Side-chain changes in a nanobody against a cupin domain

The starting design was a nanobody (VHH) that sat against the strands of its target, the (S)-ureidoglycine aminohydrolase cupin domain-containing protein from Synechococcales, using both its CDR loops and its framework. Nothing was measured: all the structures and outcomes described here were computed.

The target, possibly one domain of the full protein: MIRVTANCPESVILALGARDWPVWACEVSVFPWHYDQRETCLLLEGDVTVTPDRGEPVRFSDGDLVEFPAGLSCTWEVHHPVRKHYQFG

The starting nanobody: EVQLVESGGGLVQPGGSLTLSCAASGSTFSSYNMAWYRQAPGKKRELVAGIFTNGKTLYMDSVKGRFTISRDNAKNSVYLQMNSLRAEDTAVYYCAALLIREGPLIYWGQGTLVTVSS

Predicted starting complex, target first:
Amino acid sequence: MIRVTANCPESVILALGARDWPVWACEVSVFPWHYDQRETCLLLEGDVTVTPDRGEPVRFSDGDLVEFPAGLSCTWEVHHPVRKHYQFG
Amino acid sequence: EVQLVESGGGLVQPGGSLTLSCAASGSTFSSYNMAWYRQAPGKKRELVAGIFTNGKTLYMDSVKGRFTISRDNAKNSVYLQMNSLRAEDTAVYYCAALLIREGPLIYWGQGTLVTVSS
Repeated sequence: MIRVTANCPESVILALGARDWPVWACEVSVFPWHYDQRETCLLLEGDVTVTPDRGEPVRFSDGDLVEFPAGLSCTWEVHHPVRKHYQFG
Repeated sequence: EVQLVESGGGLVQPGGSLTLSCAASGSTFSSYNMAWYRQAPGKKRELVAGIFTNGKTLYMDSVKGRFTISRDNAKNSVYLQMNSLRAEDTAVYYCAALLIREGPLIYWGQGTLVTVSS
């Protein structure tokens, strides 16, 4: 359900307009999260493991494009501080 | 901008139960995802359970089936019912409020000590 495009090509980033999306940042931490809406994000910096309430952990880092499905409940474990562009819907 | 006060910690025997409470003041409580964390001696602070604004809950494997998180938005409170307590549950328990706007801001309570011992 979580979809990772590792080292997302610049052409895809530009086609999405992802660099124009708002930026979110987070220090090293562990926290619960729930997605009411689908989120697509482009990781600029970070090393993160997201563990769905039901499903396998997913790890992603700098340069990855990640899609989180609506309805997902999960635990975020931030190993290295995150900066990401993000968009809902 | 939100202040959190935990209560209900204490000494309990293995197999016993405790209810922790967390009272929030300041901002609108219903806008926060809420969570309980704990920190045992010599260990890092770890997530225990979360409850989201829509009422859905999430539990770490170590407490599933034994702990229940709940919230009462009318009383601006979140609770942790802890059953079948074990020595490894001994920790300082912290209430946390997570703001869901443009990134997580975590507001912490001061903590309440739970000791599980004979």

Residues are numbered sequentially along each chain, not by an antibody scheme. Target P32 lay in the middle of the site, surrounded by binder A35 from CDR1, L47 from the framework, F52 from CDR2 and L98 from CDR3. On one side, CDR2 reached target W33, H34, S73 and C74. On the other, CDR3 placed I100 on target W33 and P104 against target W24, C26 and F31. In the binder framework, Y37 hydrogen-bonded to the backbone of target V30, and K64 formed a salt bridge with target D53. Each design below was made from, and compared with, the best one so far, called the parent sequence.

The first design carried E102D in CDR3 and was about level with the parent sequence by the score. The glutamate had only grazed target W24, and the shorter aspartate found no lasting partner. Binder I100 picked up packing on target W24 and F31, to no evident benefit. Shortening a marginal side chain while keeping its charge apparently mattered little, and E102 stayed.

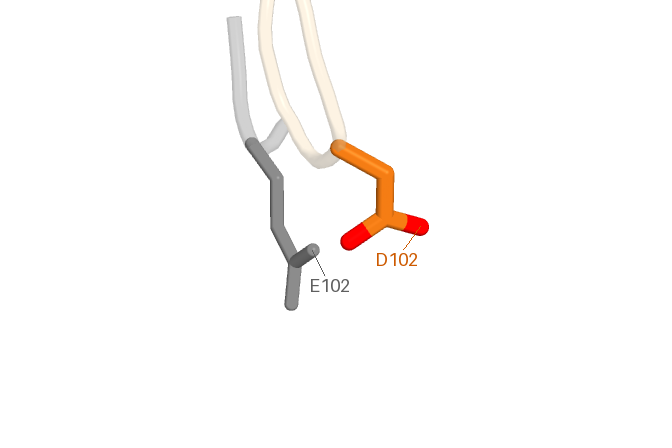
E102D, with the old binder laid onto the new pose, the old side chain gray and the new one orange; target residues, blue in close-ups, are too distant to be drawn here. The close-ups each come from a single predicted structure, whose polar contacts are dashed; a bond that most other predictions lack is treated as absent in the text.

With L58Y + P104F, the modelled interface deteriorated sharply. In the parent sequence, L58 of CDR2 lay on target S73 and C74, while P104 of CDR3 met target W24, C26 and F31. The new design could not be placed reliably on the target, so its contacts were unknown. Both changes added aromatic bulk, but this design alone could not show which was responsible, and the pair was dropped.

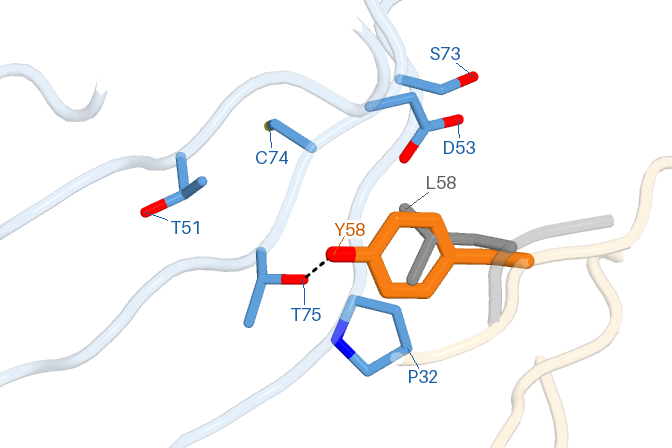
L58Y, shown with target P32, T51, D53, S73, C74 and T75.

F52R, in CDR2, was strongly disfavored by the calculation. The phenylalanine had spanned target P32, W33 and H34, and with arginine there was no dependable binding arrangement. Those target side chains are all rings, which make good partners for a flat aromatic face. A flexible, charged group was probably a poor substitute, and F52 was retained.

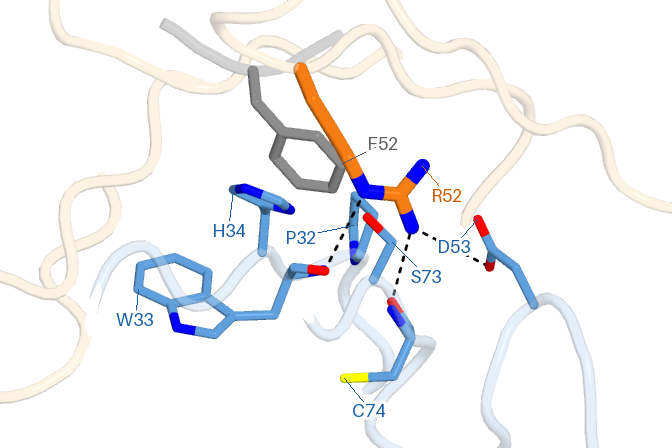
F52R among target residues including P32, W33 and H34.

The CDR3 pair I100H + P104F was superior by the score. Isoleucine had simply rested on target W33, whereas histidine packed against both W24 and W33 and hydrogen-bonded to W24. F104 kept the proline's contacts with target W24, C26 and F31 and added a hydrogen bond between its own backbone and that of target A25. Replacing proline frees a backbone NH, and a phenyl ring suits aromatic neighbours, although neither change could be credited separately. This design became the parent sequence. It also made L58Y the likelier cause of the earlier loss with P104F.

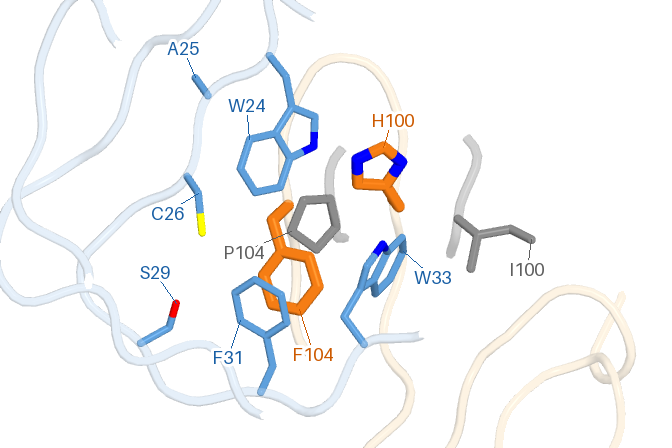
I100H + P104F beside target W24, A25, C26, S29, F31 and W33.

Next came L98S, which was expected to be a much weaker binder. L98, near the start of CDR3, had been part of the nonpolar cluster around target P32, and the serine version did not settle convincingly on the target. A small polar side chain presumably left the proline poorly covered. The leucine was kept.

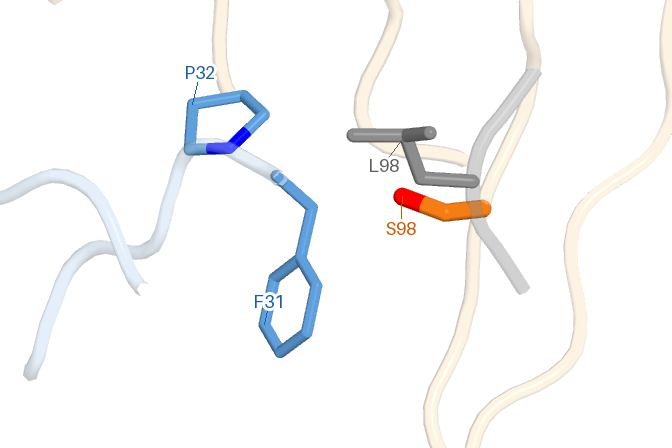
L98S next to target F31 and P32.

N33L + I106N proved far inferior by the score and was set aside. Binder N33 in CDR1 had only brushed target W33, and I106 in CDR3 had been just as lightly engaged with target S29, yet the altered nanobody had no trustworthy placement. Such faint contacts did not explain so large an effect. Either position might have mattered to the shape of the binder's own loops.

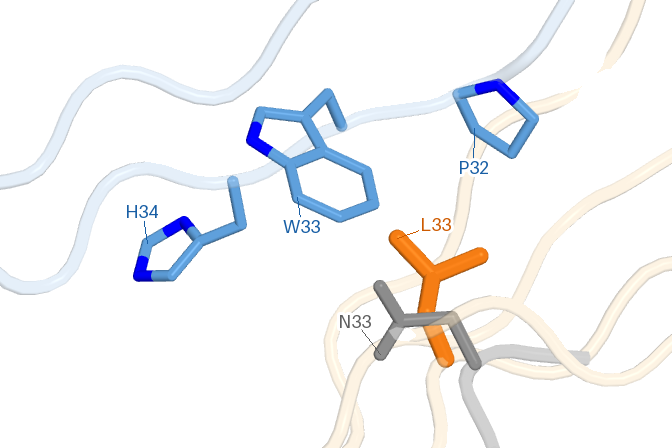
N33L with target P32, W33 and H34.

The modelled interface improved with H100I + G103R. Returning binder position 100 to isoleucine gave up the histidine's hydrogen bond to target W24 but preserved packing on W24 and W33. Further along CDR3, glycine had scarcely reached target W24 and A25, while arginine lay against A25 and formed a salt bridge with target E27. A long, positive side chain suits an acidic loop residue, so the charge pair was a plausible source of the gain, though it was not tested alone. The parent sequence now carried R103 and F104, with the original I100 restored.

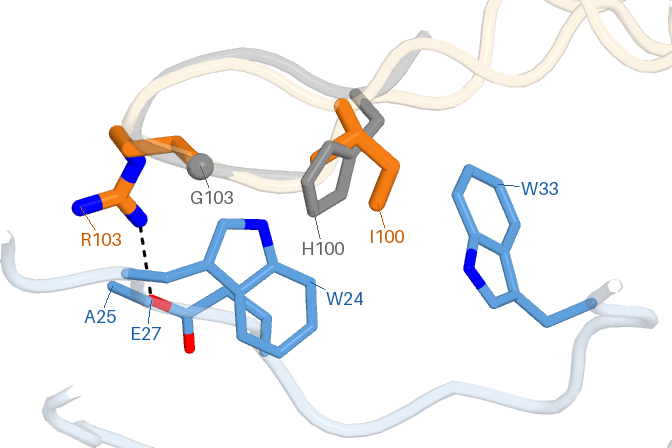
H100I + G103R, with target W24, A25, E27 and W33 drawn.

The calculation favored N33D, a single change in CDR1. In the parent sequence the asparagine had come to pack on target W33, but the aspartate made no consistent contact with the target. Elsewhere, binder L58 gained packing on target P32 and D53, and framework M60 reached target T75. Binder I100 lost its packing on target W24, and hydrogen bonds disappeared between binder N54 and target D36 and between the backbones of binder E102 and target A25. Its own contacts did not account for the benefit of D33, which may have come from a small shift in how the nanobody sat. The change was carried forward.

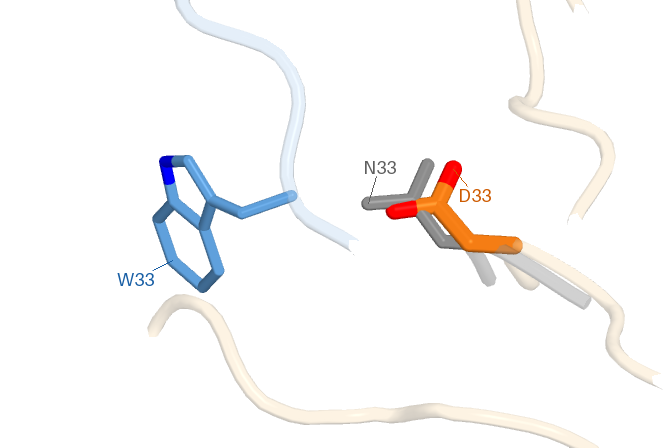
N33D and target W33.

A design with N54Y + R101S was predicted to bind far more weakly. Both original residues had held target H34: N54 of CDR2 hydrogen-bonded to it, and R101 of CDR3 bonded to its backbone while lying on target W33. No reliable complex emerged with the bulky tyrosine and short serine. Disturbing both contacts with H34 may have been too costly, but the effects could not be separated, and neither change was adopted.

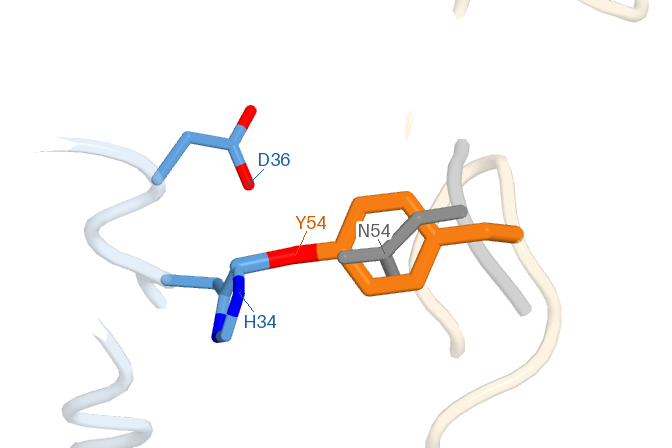
N54Y near target H34 and D36.

G50R + N54D, both in CDR2, was heavily disfavored by the calculation. Binder G50 had been just within reach of target P32, where the surrounding cluster probably left little room for arginine. Aspartate at binder position 54 kept the size of asparagine but lacked its hydrogen-bond donor, which might have compromised the bond to target H34. These remained inferences, since the position of the new design on the target was uncertain. The parent sequence stood.

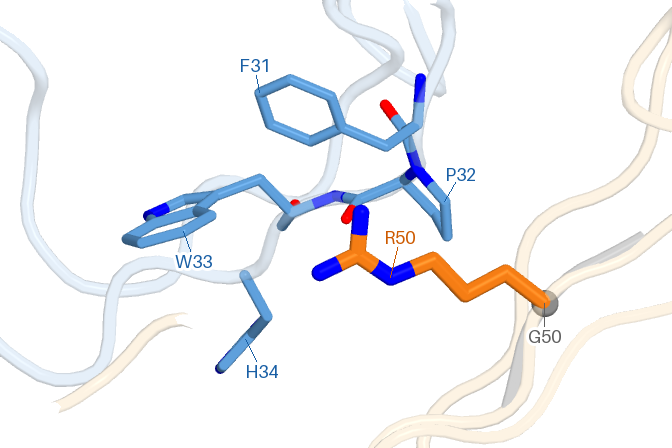
G50R, with the variant laid onto the earlier design's pose beside target F31, P32, W33 and H34.

F52L made the modelled interface deteriorate greatly. Leucine still touched target P32, W33 and H34, and binder Y37 gained packing on target V30. However, binder L58 lost its packing on target D53, M60 left target T75, and the salt bridge from binder K64 to D53 broke. Together with F52R, this suggested that the aromatic ring helped seat the whole binding face, and that being hydrophobic was not enough. F52 again remained.

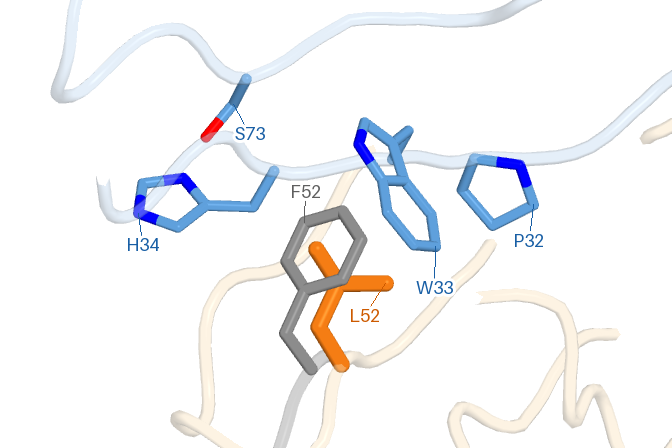
F52L against target P32, W33, H34 and S73.

R101Y left the score essentially unchanged. Like arginine, tyrosine at this CDR3 position lay on target W33 and hydrogen-bonded to the backbone of target H34. Both side chains combine a flat surface with a hydrogen-bond donor, so the positive charge seemed dispensable. With no advantage from the swap, the parent sequence kept R101.

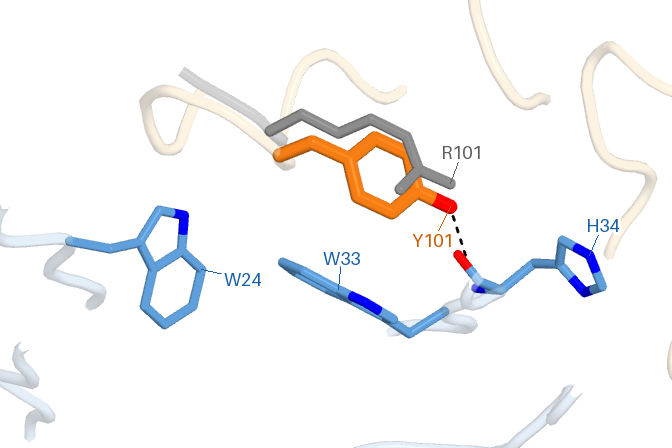
R101Y alongside target W24, W33 and H34.

The design bearing I100N + R101N was expected to be a weaker binder. I100 had packed on target F31 and W33, with its backbone bonded to target W24; N100 kept W33 and a bond to W24 but lost F31. N101 exchanged the arginine's contacts with target W33 and H34 for a bond from its backbone to W24. Binder E102 and F104 gained backbone bonds with target A25, while M60 lost target T75 and F104 lost target S29. The added hydrogen bonds apparently did not repay the lost packing, and the pair was discarded.

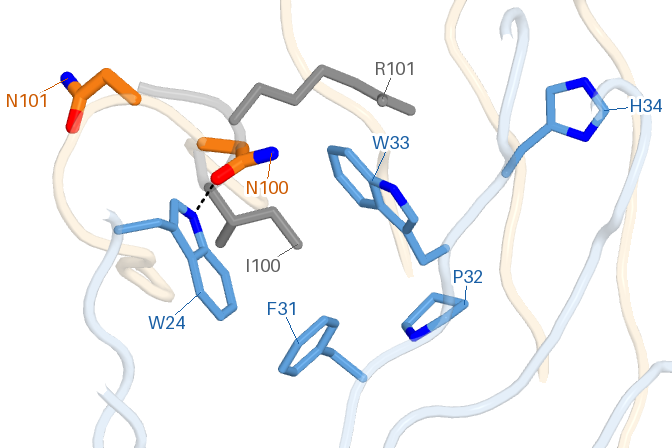
I100N + R101N with target W24, F31, P32, W33 and H34.

By the score, I100V + F104G was much inferior to the parent sequence. Valine preserved the isoleucine's contacts and even added packing on target W24. Glycine, in contrast, only skimmed target A25 and C26, where the phenylalanine had covered W24, C26, E27, S29 and F31. Removing the ring, and perhaps loosening CDR3, was the likelier cause, although the changes were not tried apart. Neither was kept.

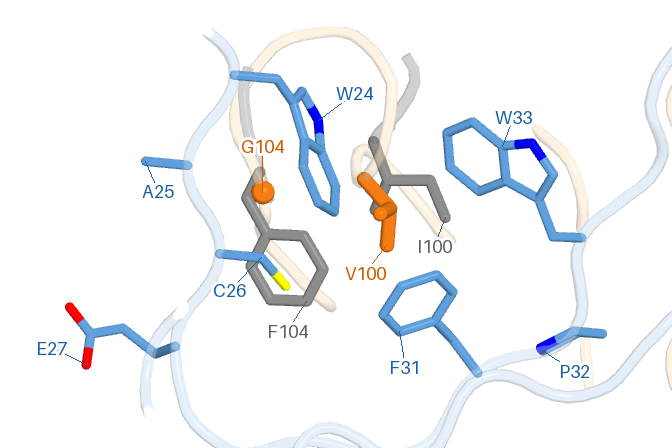
I100V + F104G among target residues including W24, A25, C26, F31 and W33.

The calculation disfavored R101N + F104Y. N101 made only glancing contact with target W24 and W33 and lacked the arginine's bond to the backbone of target H34. Y104 still lay on target C26, E27, S29 and F31 and gained a hydrogen bond to S29, but no longer packed on W24. Both designs containing R101N had now lost ground, consistent with asparagine being too short, though each included another change. The parent sequence was unaltered.

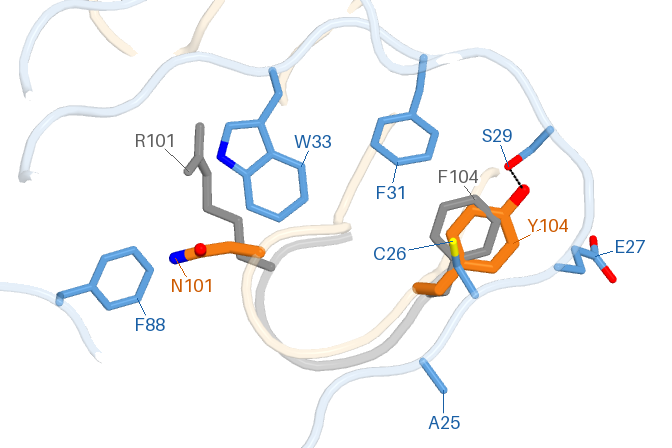
R101N + F104Y, shown with target A25, C26, E27, S29, F31, W33 and F88.

With L58I + R101W, the modelled interface deteriorated. Isoleucine, which branches closer to the backbone than leucine, held on to target D53 and C74 but lost P32 and S73. Tryptophan stayed on target W33 and reached Y86 and F88, but gave up the bond to the H34 backbone. Either loss could have outweighed the new aromatic contacts, and the pair was not taken forward.

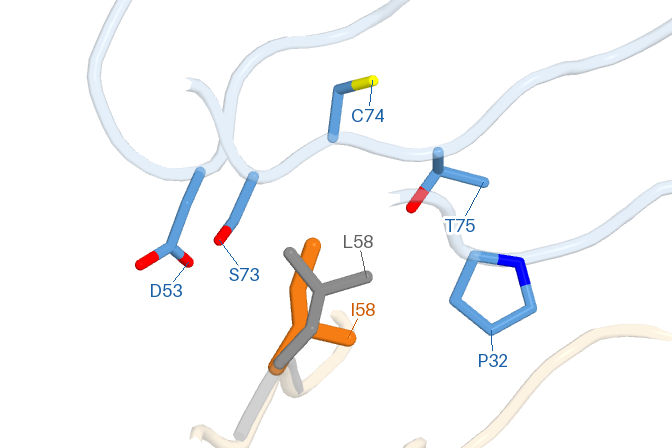
L58I beside target P32, D53, S73, C74 and T75.

The best design overall differed from the start by N33D + G103R + P104F. It was far superior to the starting design by the score, and its interface was predicted with confidence.

Its sequence: EVQLVESGGGLVQPGGSLTLSCAASGSTFSSYDMAWYRQAPGKKRELVAGIFTNGKTLYMDSVKGRFTISRDNAKNSVYLQMNSLRAEDTAVYYCAALLIRERFLIYWGQGTLVTVSS

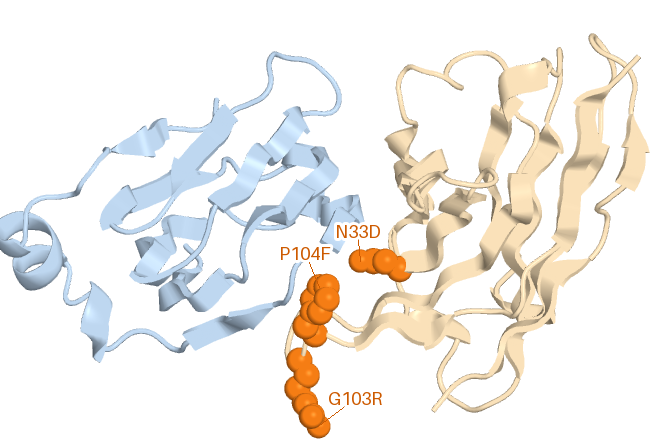
The whole final complex, with the target pale blue, the binder pale orange and the side chains that differ from the start as orange spheres.

Against this target, the predictions favored a binder that enclosed target P32 with nonpolar side chains: an aromatic F52 and leucines at 47, 58 and 98. In CDR3 they favored a hydrophobic I100 on target F31 and W33, a phenyl ring at 104 over target W24, C26 and F31, and an arginine at 103 within reach of target E27. Binder position 101 did best with arginine or tyrosine, which could both cover target W33 and bond to the H34 backbone. Aspartate was preferred to asparagine at binder position 33, apparently for indirect reasons. Around this core, binder Y37, N54 and K64 supplied polar links to target V30, H34 and D53, respectively.

The clearest changes to avoid in the binder were arginine or leucine at 52 and serine at 98. Paired changes also argued, less directly, against bulk at 50, replacing N54 or L58, shortening R101 and removing the ring at 104. Extra hydrogen bonds were not favored in designs that gave up packing on the target's aromatic residues at positions 101 or 104.